# Fitting an antibody to a BolA-like protein

The only tryptophan in this BolA-like protein sat in a loop at the edge of the site explored here, a surface that also took in several strands and a helix bearing arginines and histidines. The binder was an antibody Fv, with residues numbered sequentially along each chain. All the structures and binding changes described here came from computation, and none was observed in an experiment.

Target sequence: MSSAAQGGPVELSIREKLTTLLSPSELMITNDSWKHRHHAPMRAQGGGSGETHFSVDVVSDTFKGKTTIQRHRMIHAALADEFAQGLHALSLKTKTEEEFQKATSA

Starting antibody: VH: QVQLRESGPGLVKPSQTLSLTCTVSGDSVSNPDVYWNWIRQRPGRGLEWIGYILDDGRSNYNPSLRSRIAISLETAKNQLSLRLSSVSAADTAIYYCARAGHSDDGVTVFLYLDFWGQGTLVTVSS VL: DIQMTQSPSSLSASVGDRVTITCRASHNVYDNLNWYQQKPGKAPKLLIYAADNLQSGVPSRFSGSGSRTDFTLTISSLQPEDFAAYYCQQSLSPFPTFGQGTRLEIK

Structure prediction before any mutation:
Amino acid sequence: MSSAAQGGPVELSIREKLTTLLSPSELMITNDSWKHRHHAPMRAQGGGSGETHFSVDVVSDTFKGKTTIQRHRMIHAALADEFAQGLHALSLKTKTEEEFQKATSA
Amino acid sequence: QVQLRESGPGLVKPSQTLSLTCTVSGDSVSNPDVYWNWIRQRPGRGLEWIGYILDDGRSNYNPSLRSRIAISLETAKNQLSLRLSSVSAADTAIYYCARAGHSDDGVTVFLYLDFWGQGTLVTVSS
Amino acid sequence: DIQMTQSPSSLSASVGDRVTITCRASHNVYDNLNWYQQKPGKAPKLLIYAADNLQSGVPSRFSGSGSRTDFTLTISSLQPEDFAAYYCQQSLSPFPTFGQGTRLEIK
Repeated sequence: MSSAAQGGPVELSIREKLTTLLSPSELMITNDSWKHRHHAPMRAQGGGSGETHFSVDVVSDTFKGKTTIQRHRMIHAALADEFAQGLHALSLKTKTEEEFQKATSA
Repeated sequence: QVQLRESGPGLVKPSQTLSLTCTVSGDSVSNPDVYWNWIRQRPGRGLEWIGYILDDGRSNYNPSLRSRIAISLETAKNQLSLRLSSVSAADTAIYYCARAGHSDDGVTVFLYLDFWGQGTLVTVSS
Repeated sequence: DIQMTQSPSSLSASVGDRVTITCRASHNVYDNLNWYQQKPGKAPKLLIYAADNLQSGVPSRFSGSGSRTDFTLTISSLQPEDFAAYYCQQSLSPFPTFGQGTRLEIK
């Protein structure tokens, strides 16, 4: 339970880089490469074909004063290595703490 | 009104480099809120994304073509360019430049190709 | 990458018909799905973005629906000018991909 995160190396790298970049109050990373019914055979150790698609929900006040496209560009720049090494798709939801509070109250 | 126009030679010989430019009016290639794309359509085929370039020069390319592509900006002329090396007959296509604009709900960004050039046919033949 | 599969590949319909075209993504794309119309000899034109948002200037007979992997473009009452190819496109950055297209022929 205090064990390492359950994801492979790409997921861990994303978590580490976004934590450093954003100091988020909430960070949810979901590996969307999986379908509920099966896993594709792995090509490379440590999550090659298994870690190509993620969704990220992140709450950080580092986003204050930034437009949503600016927030996306920040994250894409921070993860340039992962995109170069096989990350194919990243779905992002970015909120400030205030925006998060409004969304959870609705 | 945003307009894009492709230009370049219509005929290129095999093994040479295909070079195209896209001239933008009504917007700036330095716009930090959009993506500048190249897309092609081979005869009788669907649309194939080639790559994009951002205002700061960062680019991303279709993995199947990546080794042969270079996309660049010429900000003084408000243009973007495409170079595709080592062409063959399989690269015969109509080439489009297109702008990806965005919409957001304050949280999620949605991208879509809202302005397209009229396209230019490039034939690769000896 | 994310494969986009359209169905049908082609269809013929009469003016006034209700037409549906489907698009299936190989992976969850959430609402990141756009529809384009391409008339013969012309560049593609955006119809619908983010699954169900109608682009400005597009007639209200066009609509989109769906989420995640299954999406539908609907034309509620087909008009002669709707003869075209239709493409879906997933827009999850950085590698957008298009469906193979659907040709709509008007009788």

The starting antibody had no reliable predicted placement on the target. It served as the first lead, and each variant was built on, and compared with, the current lead.

## 1. Heavy-chain P32G and D104S

The first variant paired P32G in CDR-H1 with D104S in CDR-H3. Neither original residue had known contacts. The variant was predicted to bind less strongly than the starting antibody. It also lacked a dependable pose, so contacts offered no explanation, and both changes were dropped.

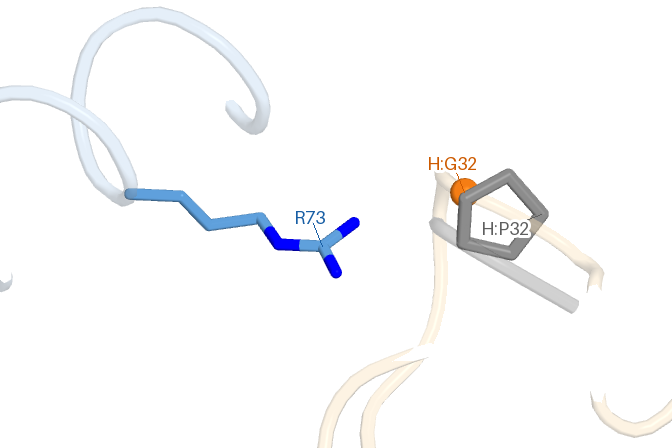
Heavy-chain P32G near target R73, with the old side chain in gray, the new one in orange and target residues in blue. Only one of the repeated predictions is pictured each time, with dashes for its possible hydrogen bonds; the text goes by what most predictions agree on, which may be fewer bonds.

## 2. Light-chain S93M

Next came S93M, replacing a small polar CDR-L3 residue whose contacts were still unknown. Predicted binding was enhanced, and this variant became the current lead.

The antibody now had a credible pose. M93 packed against target H76 on the helix, while its backbone hydrogen-bonded to the backbone of target L90 in a strand. Methionine probably supplied the reach and nonpolar surface that serine lacked.

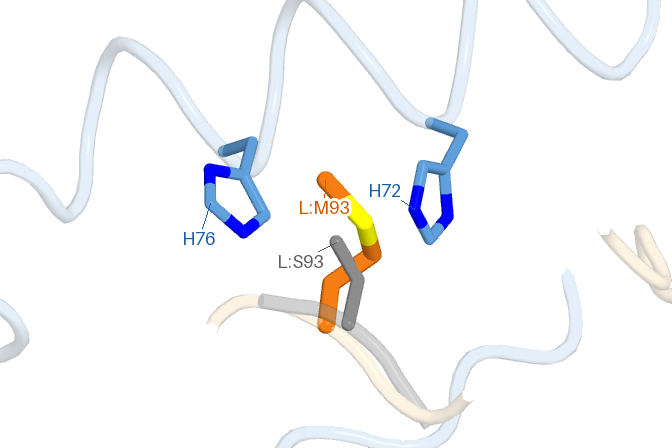
Light-chain S93M with target H72 and H76.

## 3. Heavy-chain H102P

H102, in CDR-H3, packed against target I69. Placed in the current lead, H102P appeared highly unfavorable to predicted binding and was discarded. No reliable pose remained. Proline removes the flat ring, restricts the backbone and has no amide hydrogen to donate, so it may have distorted the loop as well as costing a contact.

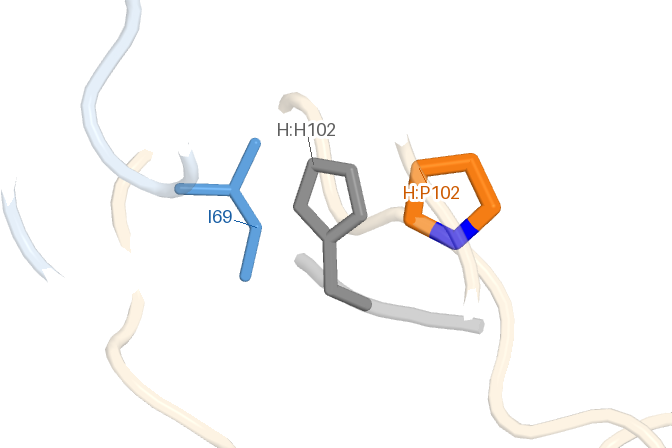
Heavy-chain H102P with target I69, the variant laid onto the earlier pose.

## 4. Heavy-chain Y35M and V107I

Y35M changed a CDR-H1 residue that grazed target I69 and R73. V107I changed a CDR-H3 residue that packed against target K93 and K95 and hydrogen-bonded through its backbone to T94.

The model had this variant binding far less strongly than the current lead, and it was set aside. It could not be placed with confidence. An extra carbon might have crowded the target strand, but the lost tyrosine ring could equally have been responsible.

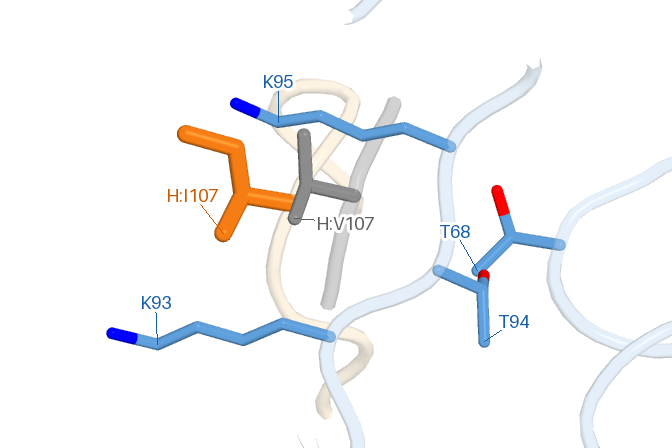
Heavy-chain V107I with target T68, K93, T94 and K95.

## 5. Heavy-chain D104E and light-chain P94V

D104E lengthened an acidic side chain that rested on target T68. P94V replaced a CDR-L3 proline lying against target F83 and H88. Together they sharply diminished computed binding, and neither was kept. The complex lost its defined pose. Freeing the CDR-L3 backbone was one plausible cause, though the two changes could not be separated.

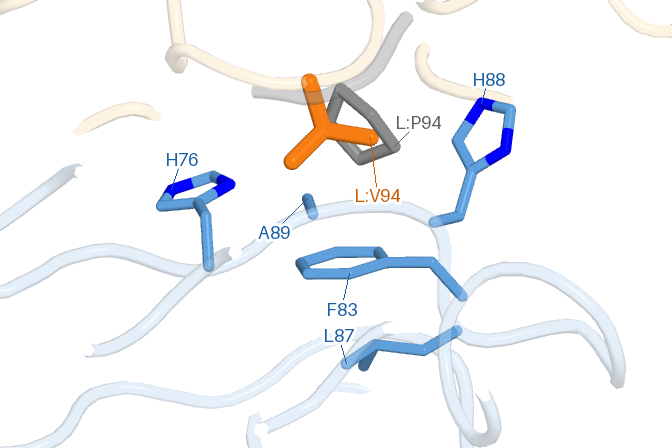
Light-chain P94V with target H76, F83 and H88.

## 6. Light-chain Y30H and M93Y

Y30, in CDR-L1, hydrogen-bonded to target D32 and S55 and packed against S55 and S91. M93 held its contacts with target H76 and L90. The combination of Y30H and M93Y proved highly favorable in the prediction and became the current lead.

H30 retained only the hydrogen bond to S55. Y93 preserved the H76 packing and the L90 backbone bond, and also reached target F83. An aromatic ring spanning two target rings was an attractive explanation, but the histidine may have contributed too.

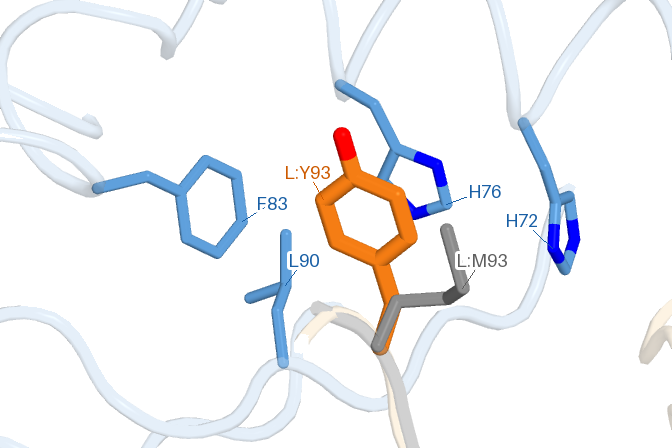
Light-chain M93Y with target H72, H76, F83 and L90.

## 7. Heavy-chain P32Q

P32 hydrogen-bonded through its backbone to target R73. The P32Q variant was expected to bind less strongly than the current lead, so proline stayed. Glutamine made the same bond, leaving the decline unexplained by contacts. Perhaps proline's rigidity helped hold CDR-H1 in shape.

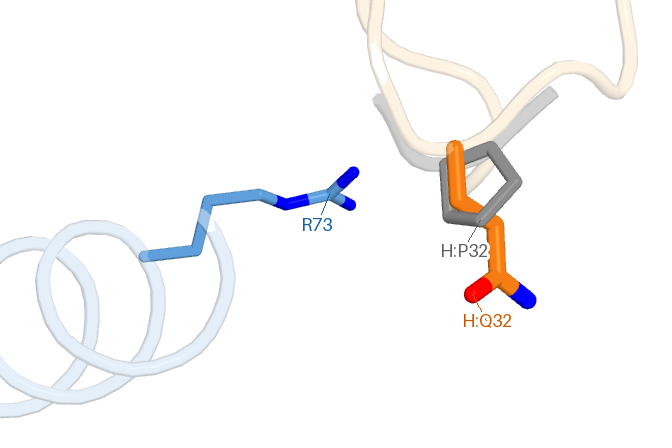
Heavy-chain P32Q with target R73.

## 8. Heavy-chain T108D and light-chain P94G

T108D altered a CDR-H3 residue that hydrogen-bonded to the backbone of target L92, while P94G removed the ring resting on target F83. Modelled binding fell steeply, and the pair was dropped.

No trustworthy pose emerged. Aspartate normally cannot donate a hydrogen bond as threonine does, and glycine would make CDR-L3 more flexible. Either could have unsettled the interface.

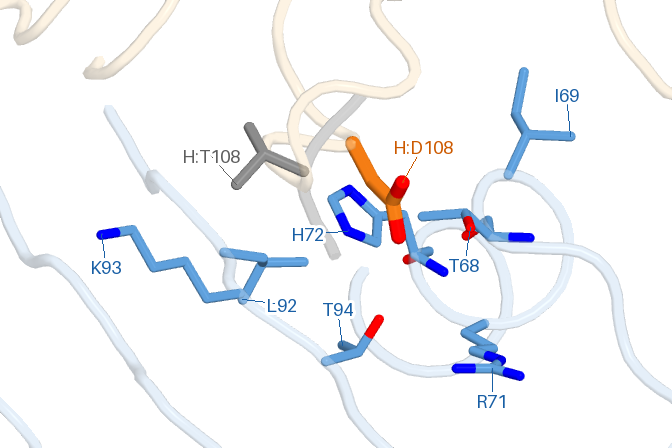
Heavy-chain T108D with target H72, L92, K93 and T94, the variant laid onto the earlier pose.

## 9. Heavy-chain D33L and V107S

D33, in CDR-H1, only brushed target I69 and R73. V107 packed against target K95, and its backbone hydrogen-bonded to H72 and T94. Adding D33L and V107S was favorable to predicted binding, and both were carried forward in the current lead.

L33 made just a glancing contact with I69. S107 kept the backbone bonds and packed against both K93 and K95. A small polar residue may have sat more comfortably beside the lysines, or leucine may have suited the neighborhood of I69. The modest contact differences did not settle which mattered.

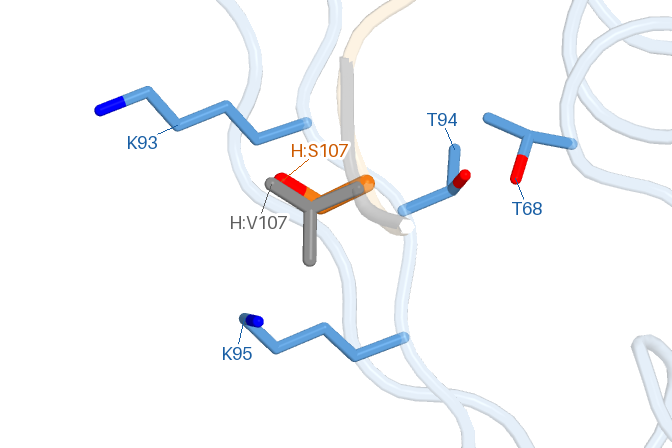
Heavy-chain V107S with target T68, K93, T94 and K95.

## 10. Light-chain Y93W

Y93W enlarged the ring that lay against target H76 and F83, beside the backbone bond to L90. The variant was computed to bind less strongly than the current lead and was not retained.

W93 kept all those contacts and even added a hydrogen bond to H76. Elsewhere, however, heavy-chain G106 lost its backbone bond to target T68. The bulkier ring may have nudged the antibody enough to outweigh the local gain.

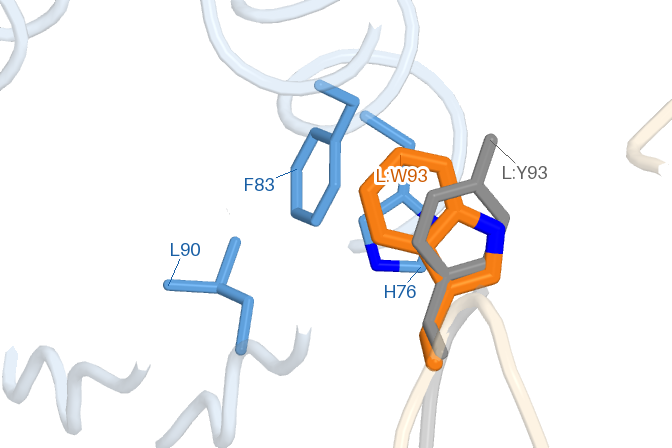
Light-chain Y93W with target H76, F83 and L90.

## 11. Heavy-chain F110Y and light-chain P96F

F110Y in CDR-H3 and P96F in CDR-L3 changed residues with no persistent target contact. Predicted binding was essentially unaffected, and the current lead stood. Neither replacement engaged the target steadily, which probably explained the tolerance. Light-chain H30 gained packing and a hydrogen bond with target S91, without evident benefit.

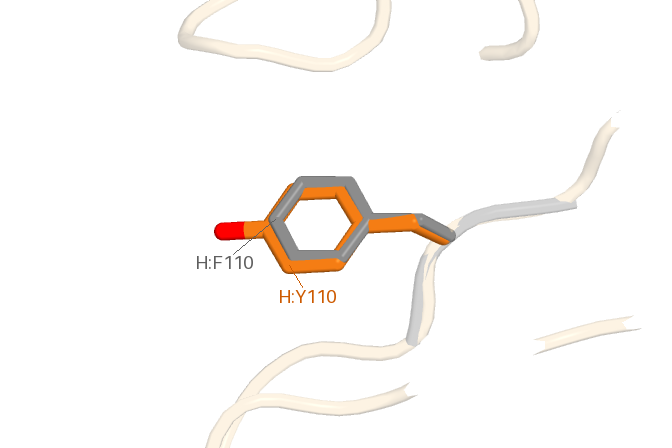
Heavy-chain F110Y, with no target residue close enough to be drawn.

## 12. Light-chain P94Y

P94Y put an aromatic side chain in place of the proline that packed against target F83. The change was unfavorable to modelled binding and was left behind.

Y94 instead packed against target H72 and H76 and hydrogen-bonded to H72, and the pose shifted. Target R73 gained hydrogen bonds with heavy-chain V34 and Y35, but lost its salt bridge to heavy-chain D56 and its contacts with heavy-chain R58. Since valine and glycine had also appeared in weaker variants, albeit with other changes, proline's particular shape seemed to matter here.

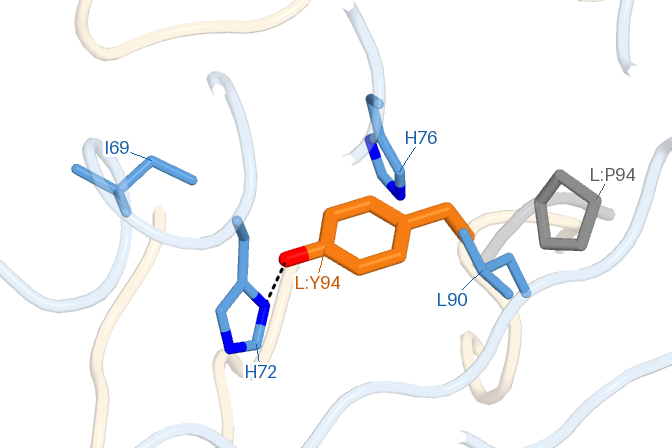
Light-chain P94Y with target H72, H76 and L90, the old binder laid onto the new pose.

## 13. Light-chain Y93S

Y93S restored the starting serine at the position touching target H76, F83 and L90. This variant was predicted to bind far less strongly than the current lead, so tyrosine remained.

S93 hydrogen-bonded to the backbone of target H88, but the ring packing and the L90 bond were gone. Light-chain F95 picked up F83, light-chain H30 switched from target S55 to S91, and heavy-chain S107 lost its bond to H72. A substantial side chain at position 93 apparently helped seat both chains.

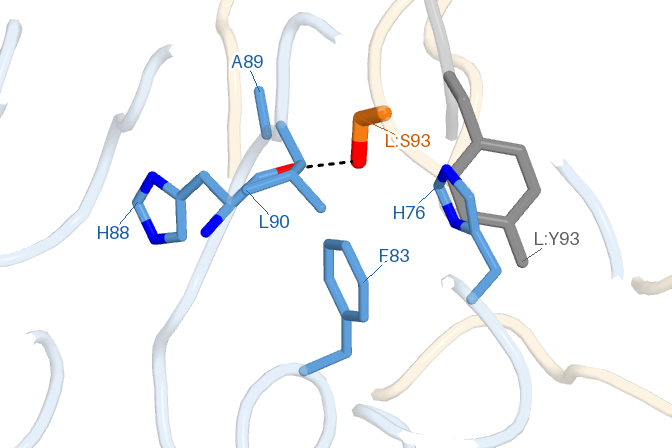
Light-chain Y93S with target H76, F83, H88 and L90.

## 14. Heavy-chain Y35T and light-chain Y93D

Y35T shortened a residue that skimmed target I69, R73 and H76. Y93D put a charge in place of the ring against target H76 and F83, where the backbone also bonded to L90. Computed binding was greatly diminished, and both changes were discarded.

The pose became uncertain. Given the serine result, losing Y93 could have been sufficient, and aspartate would be a poor partner for F83. The effect of Y35T could not be isolated.

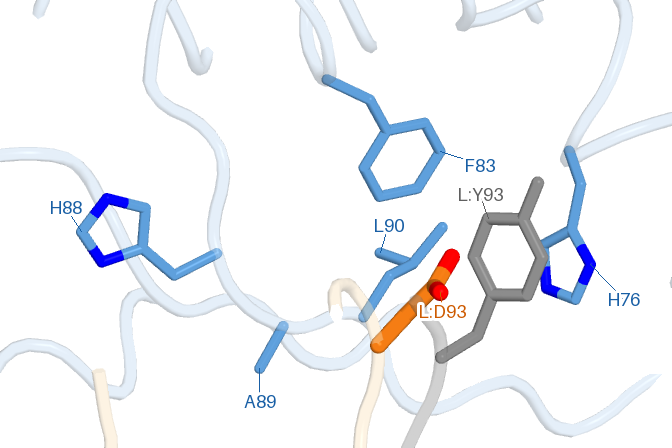
Light-chain Y93D with target H76, F83 and L90, the variant laid onto the earlier pose.

## 15. Heavy-chain P32D and H102F

P32D changed the residue whose backbone bonded to target R73, and H102F swapped the ring against target I69. The pair was unfavorable to expected binding and was not adopted.

Both contacts survived, but D32 formed no salt bridge with R73. At target T68, heavy-chain D104 gained a hydrogen bond while heavy-chain G106 lost one. The decline fitted the earlier preference for proline at position 32, although H102F could have shared the responsibility.

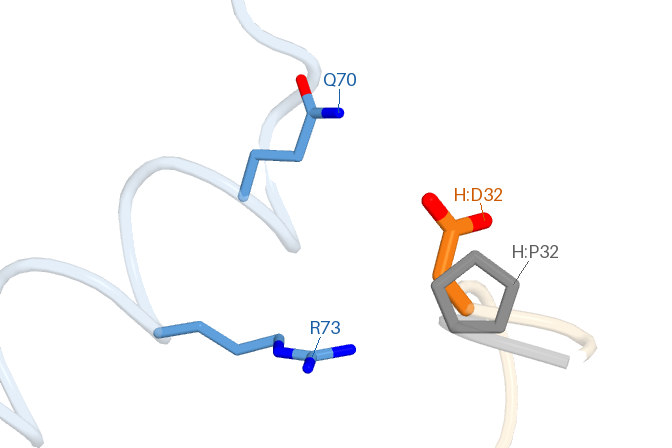
Heavy-chain P32D with target Q70 and R73.

## 16. Heavy-chain G106F and light-chain F95L

G106 hydrogen-bonded through its backbone to target T68, and F95 in CDR-L3 packed against target H88. With G106F and F95L, the antibody was predicted to bind much less strongly than the current lead, which was retained.

No stable placement was found. Phenylalanine may not have fitted where glycine brought CDR-H3 close to the helix, and leucine may have been a poorer match for the histidine ring.

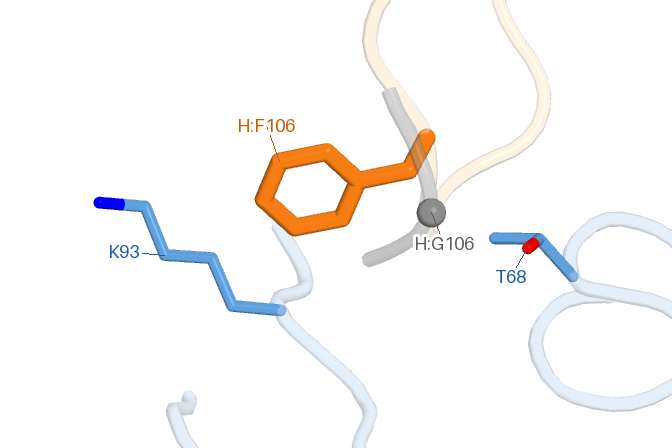
Heavy-chain G106F with target T68 and K93, the variant laid onto the earlier pose.

## 17. Light-chain H30E

H30E replaced the residue that hydrogen-bonded to target S55. It severely diminished predicted binding and was dropped. The model no longer settled on a pose. Tyrosine and histidine, both accommodated here, have rings and can donate hydrogen bonds. Glutamate offers neither, and its charge may have been repelled by nearby target D32.

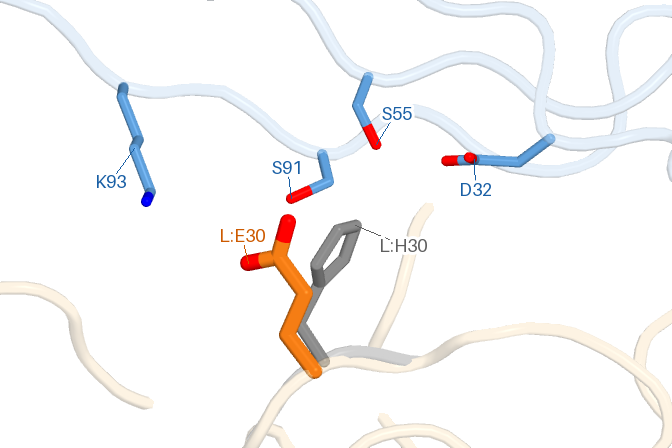
Light-chain H30E with target D32, S55, S91 and K93, the variant laid onto the earlier pose.

## What this target wants from a binder

The best design was variant 9, carrying heavy-chain D33L and V107S and light-chain Y30H and S93Y. It had a confidently modelled interface and was predicted to bind far better than the starting antibody.

Final antibody: VH: QVQLRESGPGLVKPSQTLSLTCTVSGDSVSNPLVYWNWIRQRPGRGLEWIGYILDDGRSNYNPSLRSRIAISLETAKNQLSLRLSSVSAADTAIYYCARAGHSDDGSTVFLYLDFWGQGTLVTVSS VL: DIQMTQSPSSLSASVGDRVTITCRASHNVHDNLNWYQQKPGKAPKLLIYAADNLQSGVPSRFSGSGSRTDFTLTISSLQPEDFAAYYCQQSLYPFPTFGQGTRLEIK

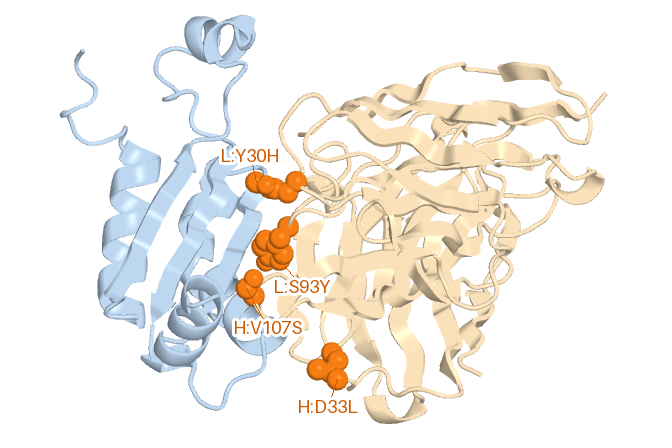
The final complex, with the target in pale blue, the binder in pale orange and side chains that differ from the start as orange spheres.

On the light chain, the predictions favored a sizeable, uncharged residue at position 93, with tyrosine the best of those tried. It packed against target H76 and F83 while its backbone paired with L90. Beside it, the preferred arrangement kept P94 against target F83 and F95 against H88, with a hydrogen-bonding ring at position 30 facing S55.

On the heavy chain, the favored design used small residues, G106 and S107, where the CDR-H3 backbone bonded to target T68, H72 and T94. It kept H102 against target I69 and T108 as a potential partner for the L92 backbone. Target R73 received a backbone bond from P32 and salt bridges from D55 and D56 in CDR-H2, although those aspartates were never varied.

Single changes argued against serine or tryptophan at light-chain 93, glutamate at light-chain 30, tyrosine at light-chain 94, glutamine at heavy-chain 32 and proline at heavy-chain 102. Paired changes suggested, less firmly, avoiding extra bulk at heavy-chain 106 and 107 and the loss of heavy-chain Y35. Overall, the predictions favored side chains that filled the available space while leaving the backbone hydrogen bonds intact.